# Mutating a minibinder against the thioesterase PaaI

The starting design is a 64-residue minibinder directed at hydroxyphenylacetyl-CoA thioesterase PaaI from Actinomycetes.

Target sequence: MMQRDRASAALGMVVEVDLPGEAVVSMPVRDDMTNGFEITHGGMVFALADTAFAIACNEDHRVTVASGADITFLKSTRAGAMLTARAVRRTRSGRTGIYDVTVTDETGQTVAEFRGRSVTTDRTA

Starting design: MEEEPVHISLTAEHMRKLREIEEAYAGDIKKMPEKMAEFFRENGLLAASAETPEQAERAPELFS

Folding the sequences together gives this model.
């Protein structure tokens, strides 16, 4: 939690919504986030989606970890883009959760789709 | 613009290591994306995800 907050702030991520099972996180794409093809590093798009997933799945006092994920990159972006990740809980069954994250750019076009799988442990944060 | 999708599946171990990279290089805006890209390339995630030759060409660009 605290280390994730420091990492997200350093990357310019802004948490717009932080509710149980729901998160919205935005991130402007800076020049230093692009590669030699002048497109946003896939790792940065992943980090944004994973941040929204982590926030959404942290629904109570217990520690929840990722048990896997799938990500589909659909559109490249460039410096100056504004990316928004919207995470929602699809289902929870016992300790297991499934969360979908859609990353869009400032035009509303889908940049990436992400599905995270979570497991809630007995540890408390 | 025409873009081929890049699909990547990640295990629990992949997620743990990626989150360790995010934490280890927090605040290093140049190294963090480079280390993330290196992880995807070195763990075979880009090649295993491609279903077509076009996807195989596009995935390395995204993680260059």
């Amino acid at each position: 939690m605290m280390q994730r907050d420091r990492a997200s702030a350093a990357l310019g991520m802004v948490v717009e919504v932080d509710l149980p099972g729901e998160a919205v996180v935005s991130m402007p794409v800076r020049d230093d986030m692009t590669n030699g093809f002048e497109i946003t590093h896939g790792g940065m798009v992943f980090a944004l989606a994973d941040t929204a997933f982590a926030i959404a799945c942290n629904e109570d006092h217990r520690v929840t970890v990722a048990s896997g994920a799938d990500i589909t990159f659909l559109k490249s972006t460039r410096a100056g883009a504004m990316l928004t990740a919207r995470a929602v809980r699809r289902t929870r069954s016992g300790r297991t959760g499934i969360y979908d994250v859609t990353v869009t750019d400032e035009t509303g076009q889908t940049v990436a789709e992400f599905r995270g799988r979570s497991v809630t442990t007995d540890r408390t944060a | 613009m025409e873009e081929e999708p890049v699909h990547i599946s990640l295990t629990a171990e992949h997620m743990r290591k990626l989150r360790e990279i995010e934490e280890a290089y927090a605040g290093d805006i140049k190294k963090m994306p480079e280390k993330m890209a290196e992880f995807f390339r070195e763990n075979g995630l880009l090649a295993a995800s491609a279903e077509t030759p076009e996807q195989a060409e596009r995935a390395p660009e995204l993680f260059s």

The binder lays a strand along the target's, pairing its Val6, Ile8 and Leu10 with target Phe73, Ile71 and Ala69 through backbone hydrogen bonds. Binder Leu10, Met15, Leu18, Met36 and Phe40 gather around target Phe46, while the binder's tail reaches target Phe37, Gly42 and Phe73. All structures and binding effects here are computed, not measured.

## Trial 1: S9T

Binder Ser9, in the strand, hydrogen-bonds to target Asp70. According to the structural model, S9T decreases binding. Threonine keeps the bond and adds packing against that aspartate, while binder Leu62 gains target Ser76 and binder Glu61 loses target Phe37. These small changes do not clearly explain the drop.

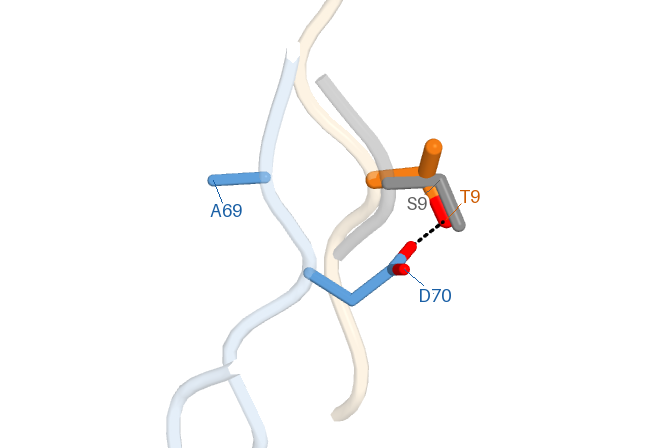
S9T beside target Ala69 and Asp70, with the old side chain gray, the new one orange and target residues blue. Each close-up shows one of several predicted models, with close polar atoms joined by dashes; the description keeps to bonds found in a majority of the models.

## Trial 2: L10Y and L62K

Binder Leu10 packs against target Phe46 and pairs with target Ala69; binder Leu62, in the last helix, contacts target Gly42 and Phe73. Adding L10Y and L62K is expected to make binding much weaker. The model no longer places the binder reliably. A bulky ring or a new charge could each disrupt a nonpolar contact, but their effects cannot be separated.

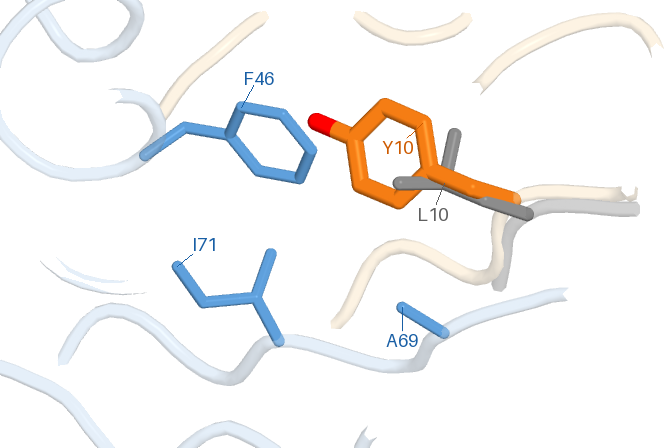
L10Y with target Phe46, Ala69 and Ile71.

## Trial 3: E3R and A26Y

Binder Glu3 lies against target Lys75 and hydrogen-bonds to target Ser76, and binder Ala26, in a loop, touches target Ala7. The predicted effect of E3R with A26Y is that binding gets neither stronger nor weaker. Arg3 holds no steady contact, while Tyr26 still meets target Ala7. The glutamate's bonds seem dispensable, unless the tyrosine compensates.

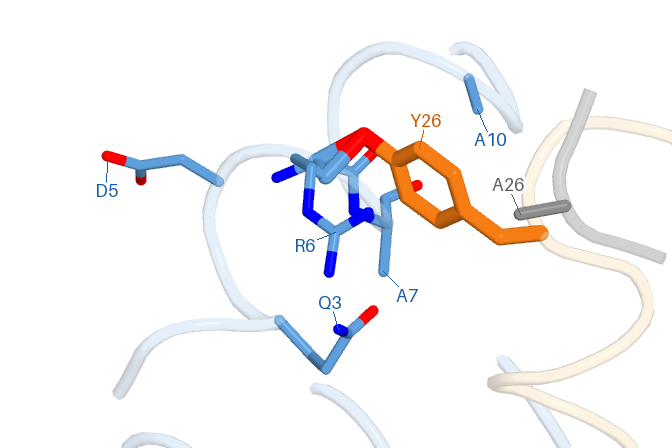
A26Y near target Arg6, Ala7 and Ala10.

## Trial 4: E3M and I29L

Binder Glu3 sits by target Lys75 and Ser76, and binder Ile29, in the second helix, touches target Asp32. Carrying E3M and I29L, the binder is predicted to match the running best. Met3 stretches along target Phe73 to Ser76, pairing with target Leu74's backbone, and Leu29 adds target Leu11. Extra contact at these margins apparently buys little.

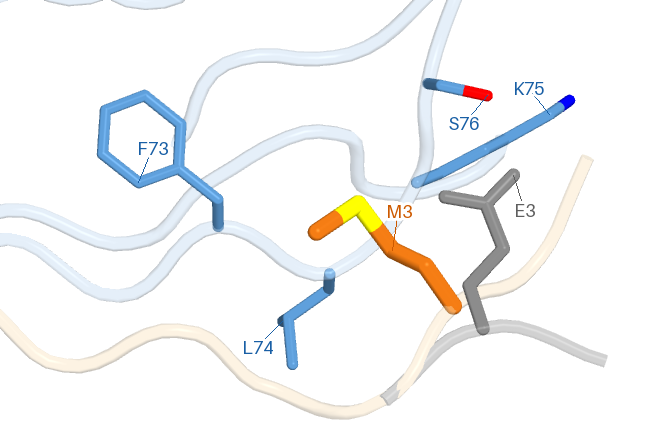
E3M alongside target Phe73, Leu74, Lys75 and Ser76.

## Trial 5: V6G

Binder Val6 meets target Phe73 with both backbone and side chain. In the structural model, V6G decreases binding. Glycine keeps the backbone bond but loses the packing, and the binder shifts: its Ile8 settles against target Ile71 and Phe73, and its Glu3 lets go of the bonds to target Ser76. Lost nonpolar cover and a floppier strand are plausible causes.

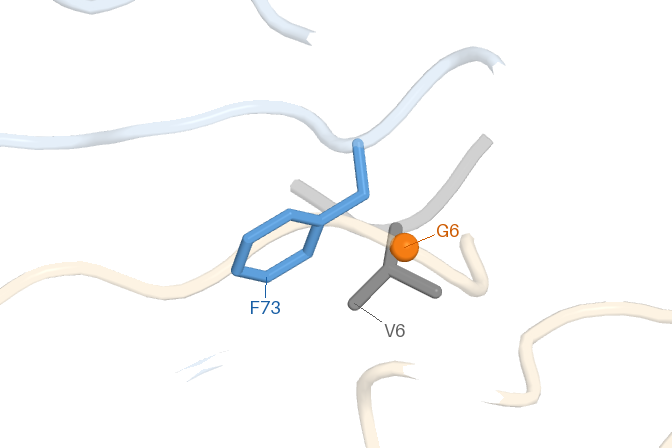
V6G opposite target Phe73.

## Trial 6: L10E and F63M

Binder Leu10 rests on target Phe46, and binder Phe63 on target Gly42 and Phe73. Introducing L10E and F63M is predicted to make binding far weaker. No dependable binding arrangement emerges. Burying a carboxylate beside a phenylalanine is probably costly, though losing the ring at binder position 63 may also matter.

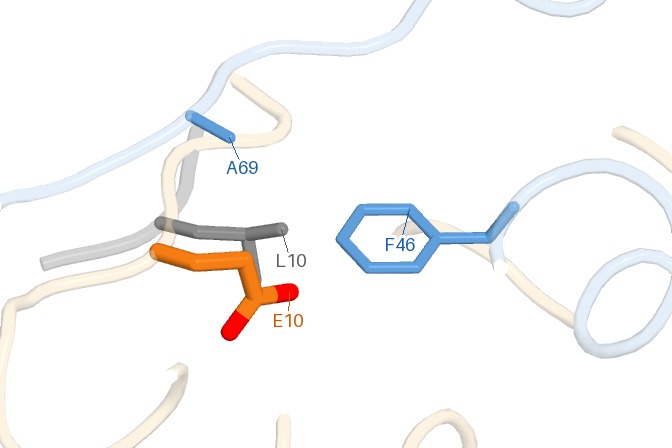
L10E with target Phe46 and Ala69.

## Trial 7: E2L and E22I

Binder Glu2 has no lasting contact. Binder Glu22, in the first helix, forms a salt bridge with target Arg4 and touches target Ala47, but lies near the like-charged target Asp50. The predicted effect of E2L with E22I is that binding gets stronger, and both carry forward in the new running best.

Leu2 remains free, while Ile22 packs against target Phe46 and Ala47. Binder Ala26 gains target Leu11, and binder Pro33 loses target Met44. Shedding repulsion and covering nonpolar surface may outweigh the lost salt bridge, although neither mutation is tested alone.

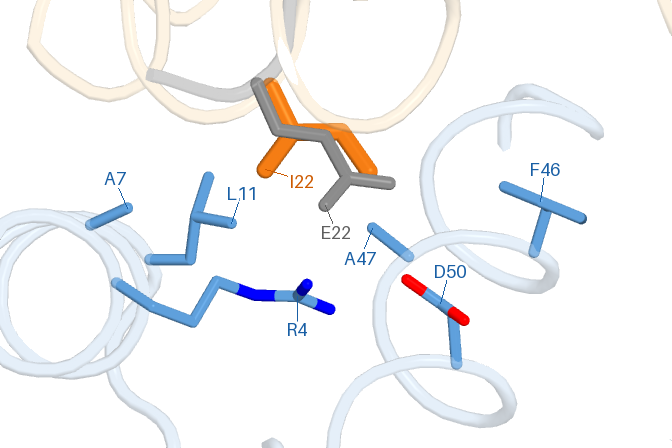
E22I among target Arg4, Phe46, Ala47 and Asp50.

## Trial 8: T11S

Binder Thr11, just past the strand, only grazes target Ser67 and Gly68. With T11S, the binder is expected to perform like the running best. Serine makes the same faint contact, suggesting that the missing methyl contributes little.

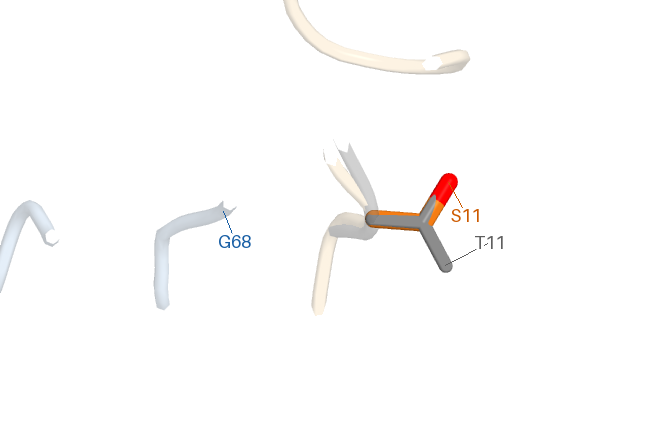
T11S near target Gly68.

## Trial 9: L10K and S64F

Binder Leu10 lies against target Phe46, and the terminal binder Ser64 against target Phe37. According to the model, L10K with S64F sharply decreases binding. The binder's position becomes uncertain. Every replacement of binder Leu10 has brought such a collapse, which suggests a need for a compact nonpolar side chain, though each came with a second mutation.

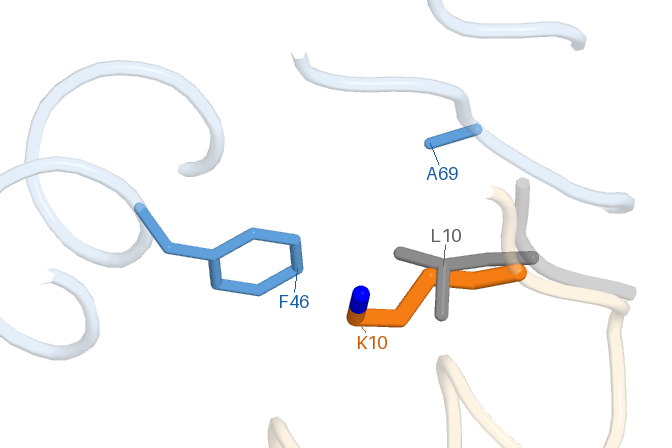
L10K with target Phe46 and Ala69.

## Trial 10: A12L

Binder Ala12 begins the first helix, touching target Ser67 and bonding to its backbone. Adding A12L is expected to make binding no different. Leucine retains both contacts; elsewhere, binder Leu2 pairs with target Leu74 and binder Ile29 reaches target Leu11. A backbone bond can survive a side-chain change, which probably explains the tolerance.

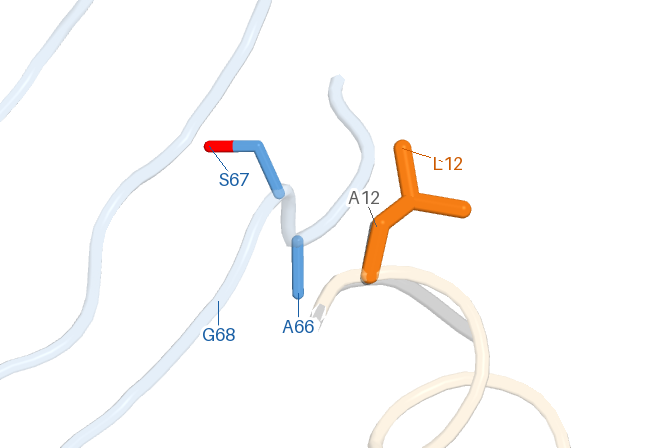
A12L beside target Ala66, Ser67 and Gly68.

## Trial 11: P33Q

Binder Pro33, in the second helix, packs against target His41. The computed effect of P33Q is that binding gets stronger, so it joins E2L and E22I in the running best.

Glutamine keeps that contact, adds target Met44 and hydrogen-bonds to the backbone of target Asp32. Its neighbors rearrange: binder Ile29 trades target Asp32 and Met33 for target Leu11, binder Lys30 picks up target Asp32, and binder Ala26 moves from target Leu11 to Arg6. The gain plausibly comes from a longer side chain that both packs and bonds, and removing proline may also relax the helix.

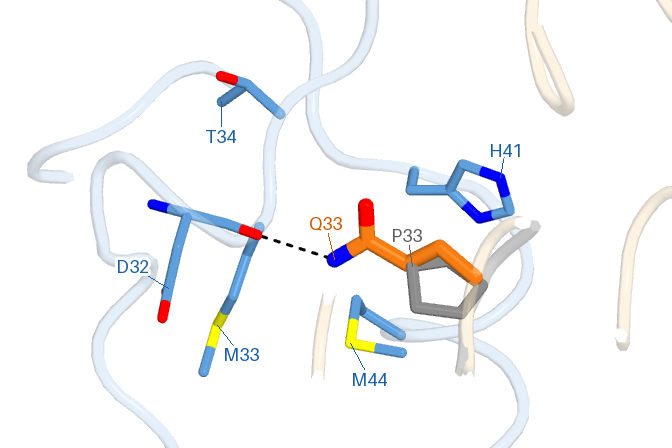
P33Q among target Asp32, His41 and Met44.

## Trial 12: M1G

Binder Met1 just brushes target Lys75. Bearing M1G, the binder is predicted to equal the running best. Glycine is similarly detached, and binder Ile29 regains target Asp32 and Met33. The first side chain appears to add little to the interface.

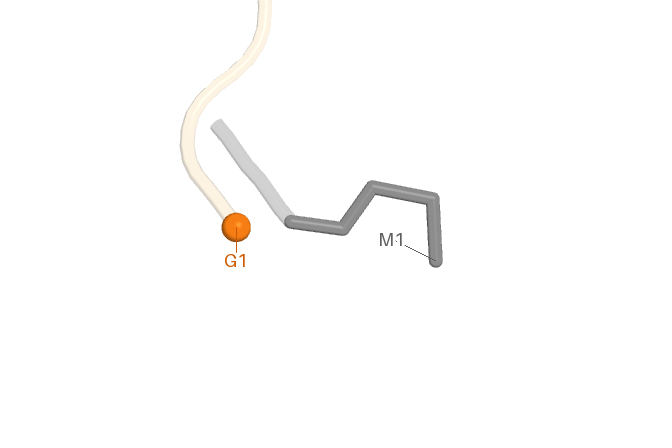
M1G, with no target residue close enough to be drawn.

## Trial 13: V6L and S9T

Binder Val6 packs against target Phe73, and binder Ser9 bonds to target Asp70. The structural model has V6L with S9T leaving binding essentially unaffected. Both new residues preserve these interactions, as might be expected of conservative swaps. In the tail, binder Leu62 stops packing against target Gly42 and binder Phe63 loses a backbone hydrogen bond to target His41.

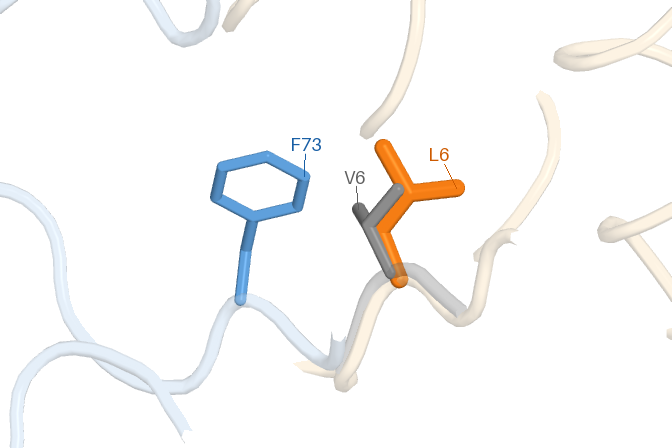
V6L opposite target Phe73.

## Trial 14: V6L

Binder Val6, facing target Phe73, now changes alone. Adding V6L is expected to leave binding about as tight as before. Leucine keeps the packing and backbone pairing, though binder Phe63 again loses its bond to target His41. Set beside V6G, this suggests that nonpolar cover matters here more than exact shape.

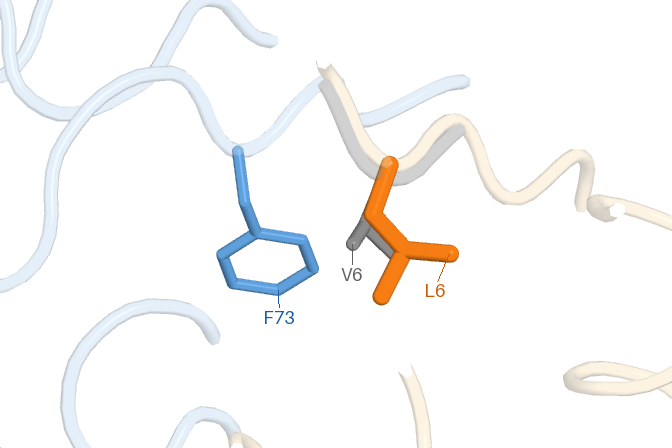
V6L with target Phe73.

## Trial 15: S9T and E61L

Binder Ser9 bonds to target Asp70, while binder Glu61 touches target Phe37 and makes a backbone hydrogen bond to target Asn35. S9T with E61L is predicted to make binding neither stronger nor weaker. Both positions keep their contacts, but binder Leu62 and Phe63 loosen around target Asn35, His41 and Gly42. Neither contact at binder position 61 seems to require a charge.

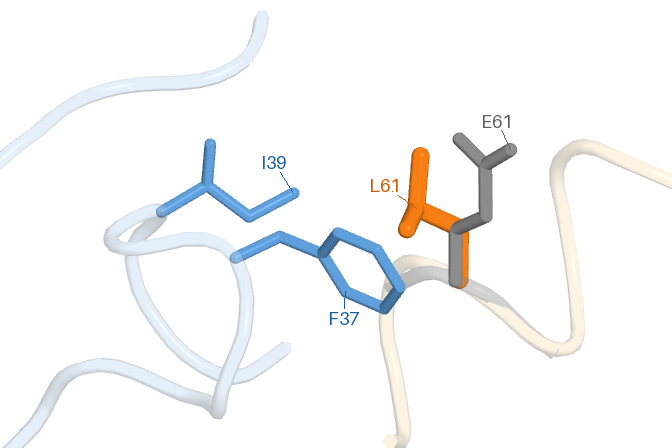
E61L near target Phe37 and Ile39.

## Trial 16: S9T and T11S

Binder Ser9 bonds to target Asp70, and binder Thr11 skims target Ser67 and Gly68. With S9T and T11S, the binder is computed to match the running best. Thr9 bonds to and packs against the aspartate, while Ser11 stays peripheral. Both keep their hydroxyls, so the chemistry hardly changes.

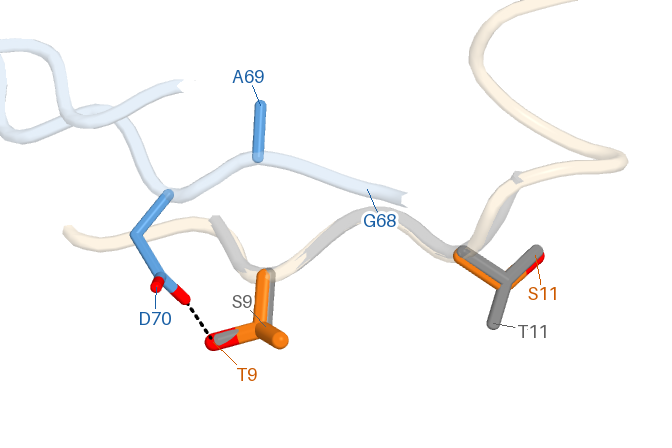
S9T and T11S along target Gly68, Ala69 and Asp70.

## Trial 17: M1G and V6L

Binder Met1 is scarcely in reach of target Lys75, and binder Val6 rests on target Phe73. According to the model, M1G with V6L leaves binding unaffected. Gly1 has no steady contact and Leu6 holds the phenylalanine, while the backbone bond to target His41 passes from binder Phe63 to binder Gln33. The result agrees with each mutation's separate trial.

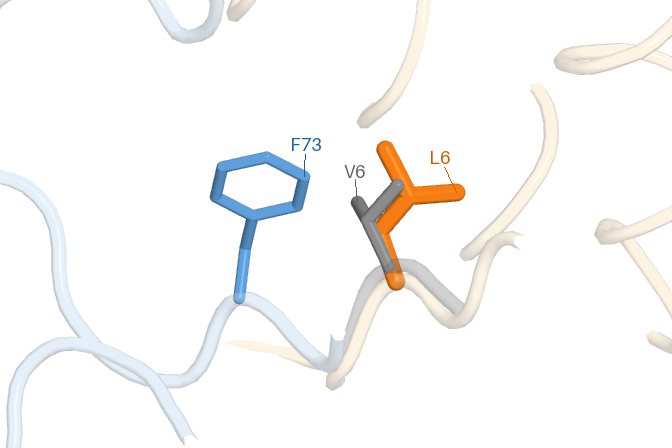
V6L next to target Phe73.

## Trial 18: I29K

Binder Ile29 packs against target Leu11. Adding I29K is predicted to make binding no different. Lysine keeps that contact, reaches target Met33 and forms a salt bridge with target Asp32, but also approaches the positive target Arg30. Attraction and repulsion may roughly cancel.

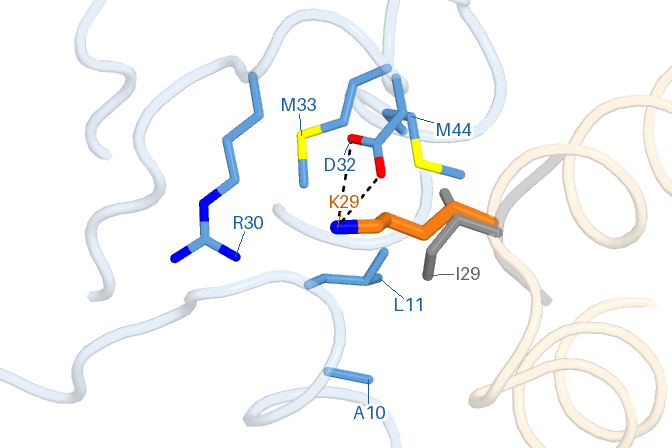
I29K among target Leu11, Arg30, Asp32 and Met33.

## Trial 19: S9T

Binder Ser9, bonded to target Asp70, changes alone again, now alongside the mutations carried forward. The expected effect of S9T is that binding stays about the same. Threonine bonds to and packs against the aspartate, while binder Glu3 loses much of its contact with target Lys75 and Ser76. The first trial's penalty does not recur, and the contacts do not explain why.

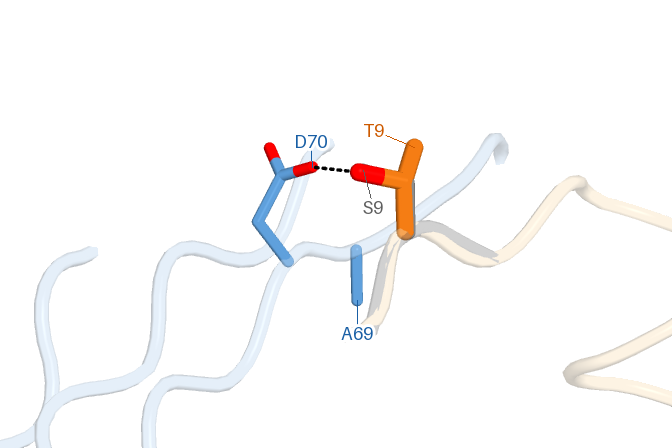
S9T beside target Ala69 and Asp70.

## The final design

The overall best comes from trial 11 and carries E2L, E22I and P33Q. It is predicted to bind far better than the start, with a confidently modelled interface.

Final design: MLEEPVHISLTAEHMRKLREIIEAYAGDIKKMQEKMAEFFRENGLLAASAETPEQAERAPELFS

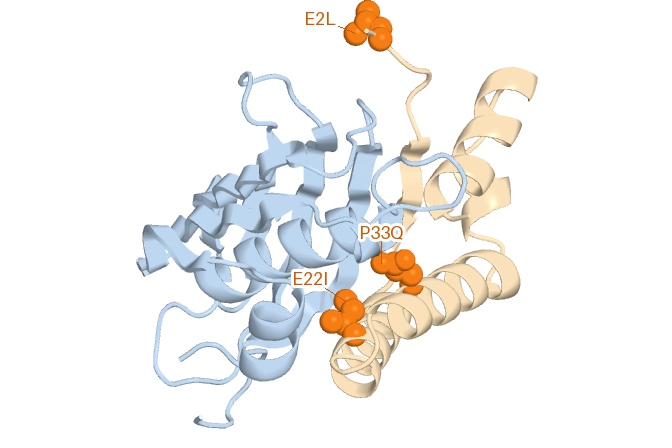
The final complex, with the target pale blue, the binder pale orange and side chains that differ from the start as orange spheres.

## What this target wants

The predictions favor a binder strand paired with target Ala69, Ile71 and Phe73. Binder position 6 suits valine or leucine against target Phe73, but not glycine. At binder position 9, serine supplies a hydroxyl for target Asp70, and threonine offers no advantage.

Around target Phe46, the favored design is nonpolar, with binder Leu10, Met15, Leu18, Ile22 and Met36. Charged or bulky replacements for binder Leu10 look best avoided, and isoleucine looks preferable to an acid at binder position 22, near target Asp50, though both lessons rest on paired mutations. Binder Leu62 and Phe63, against target Gly42 and Phe73, are worth retaining with the same caveat.

The clearest single predicted gain is glutamine at binder position 33, packing against target His41 and Met44 while bonding to target Asp32's backbone. Binder positions 1, 3, 11, 12, 26, 29 and 61 tolerate the changes tried, and extra contacts there bring no predicted benefit.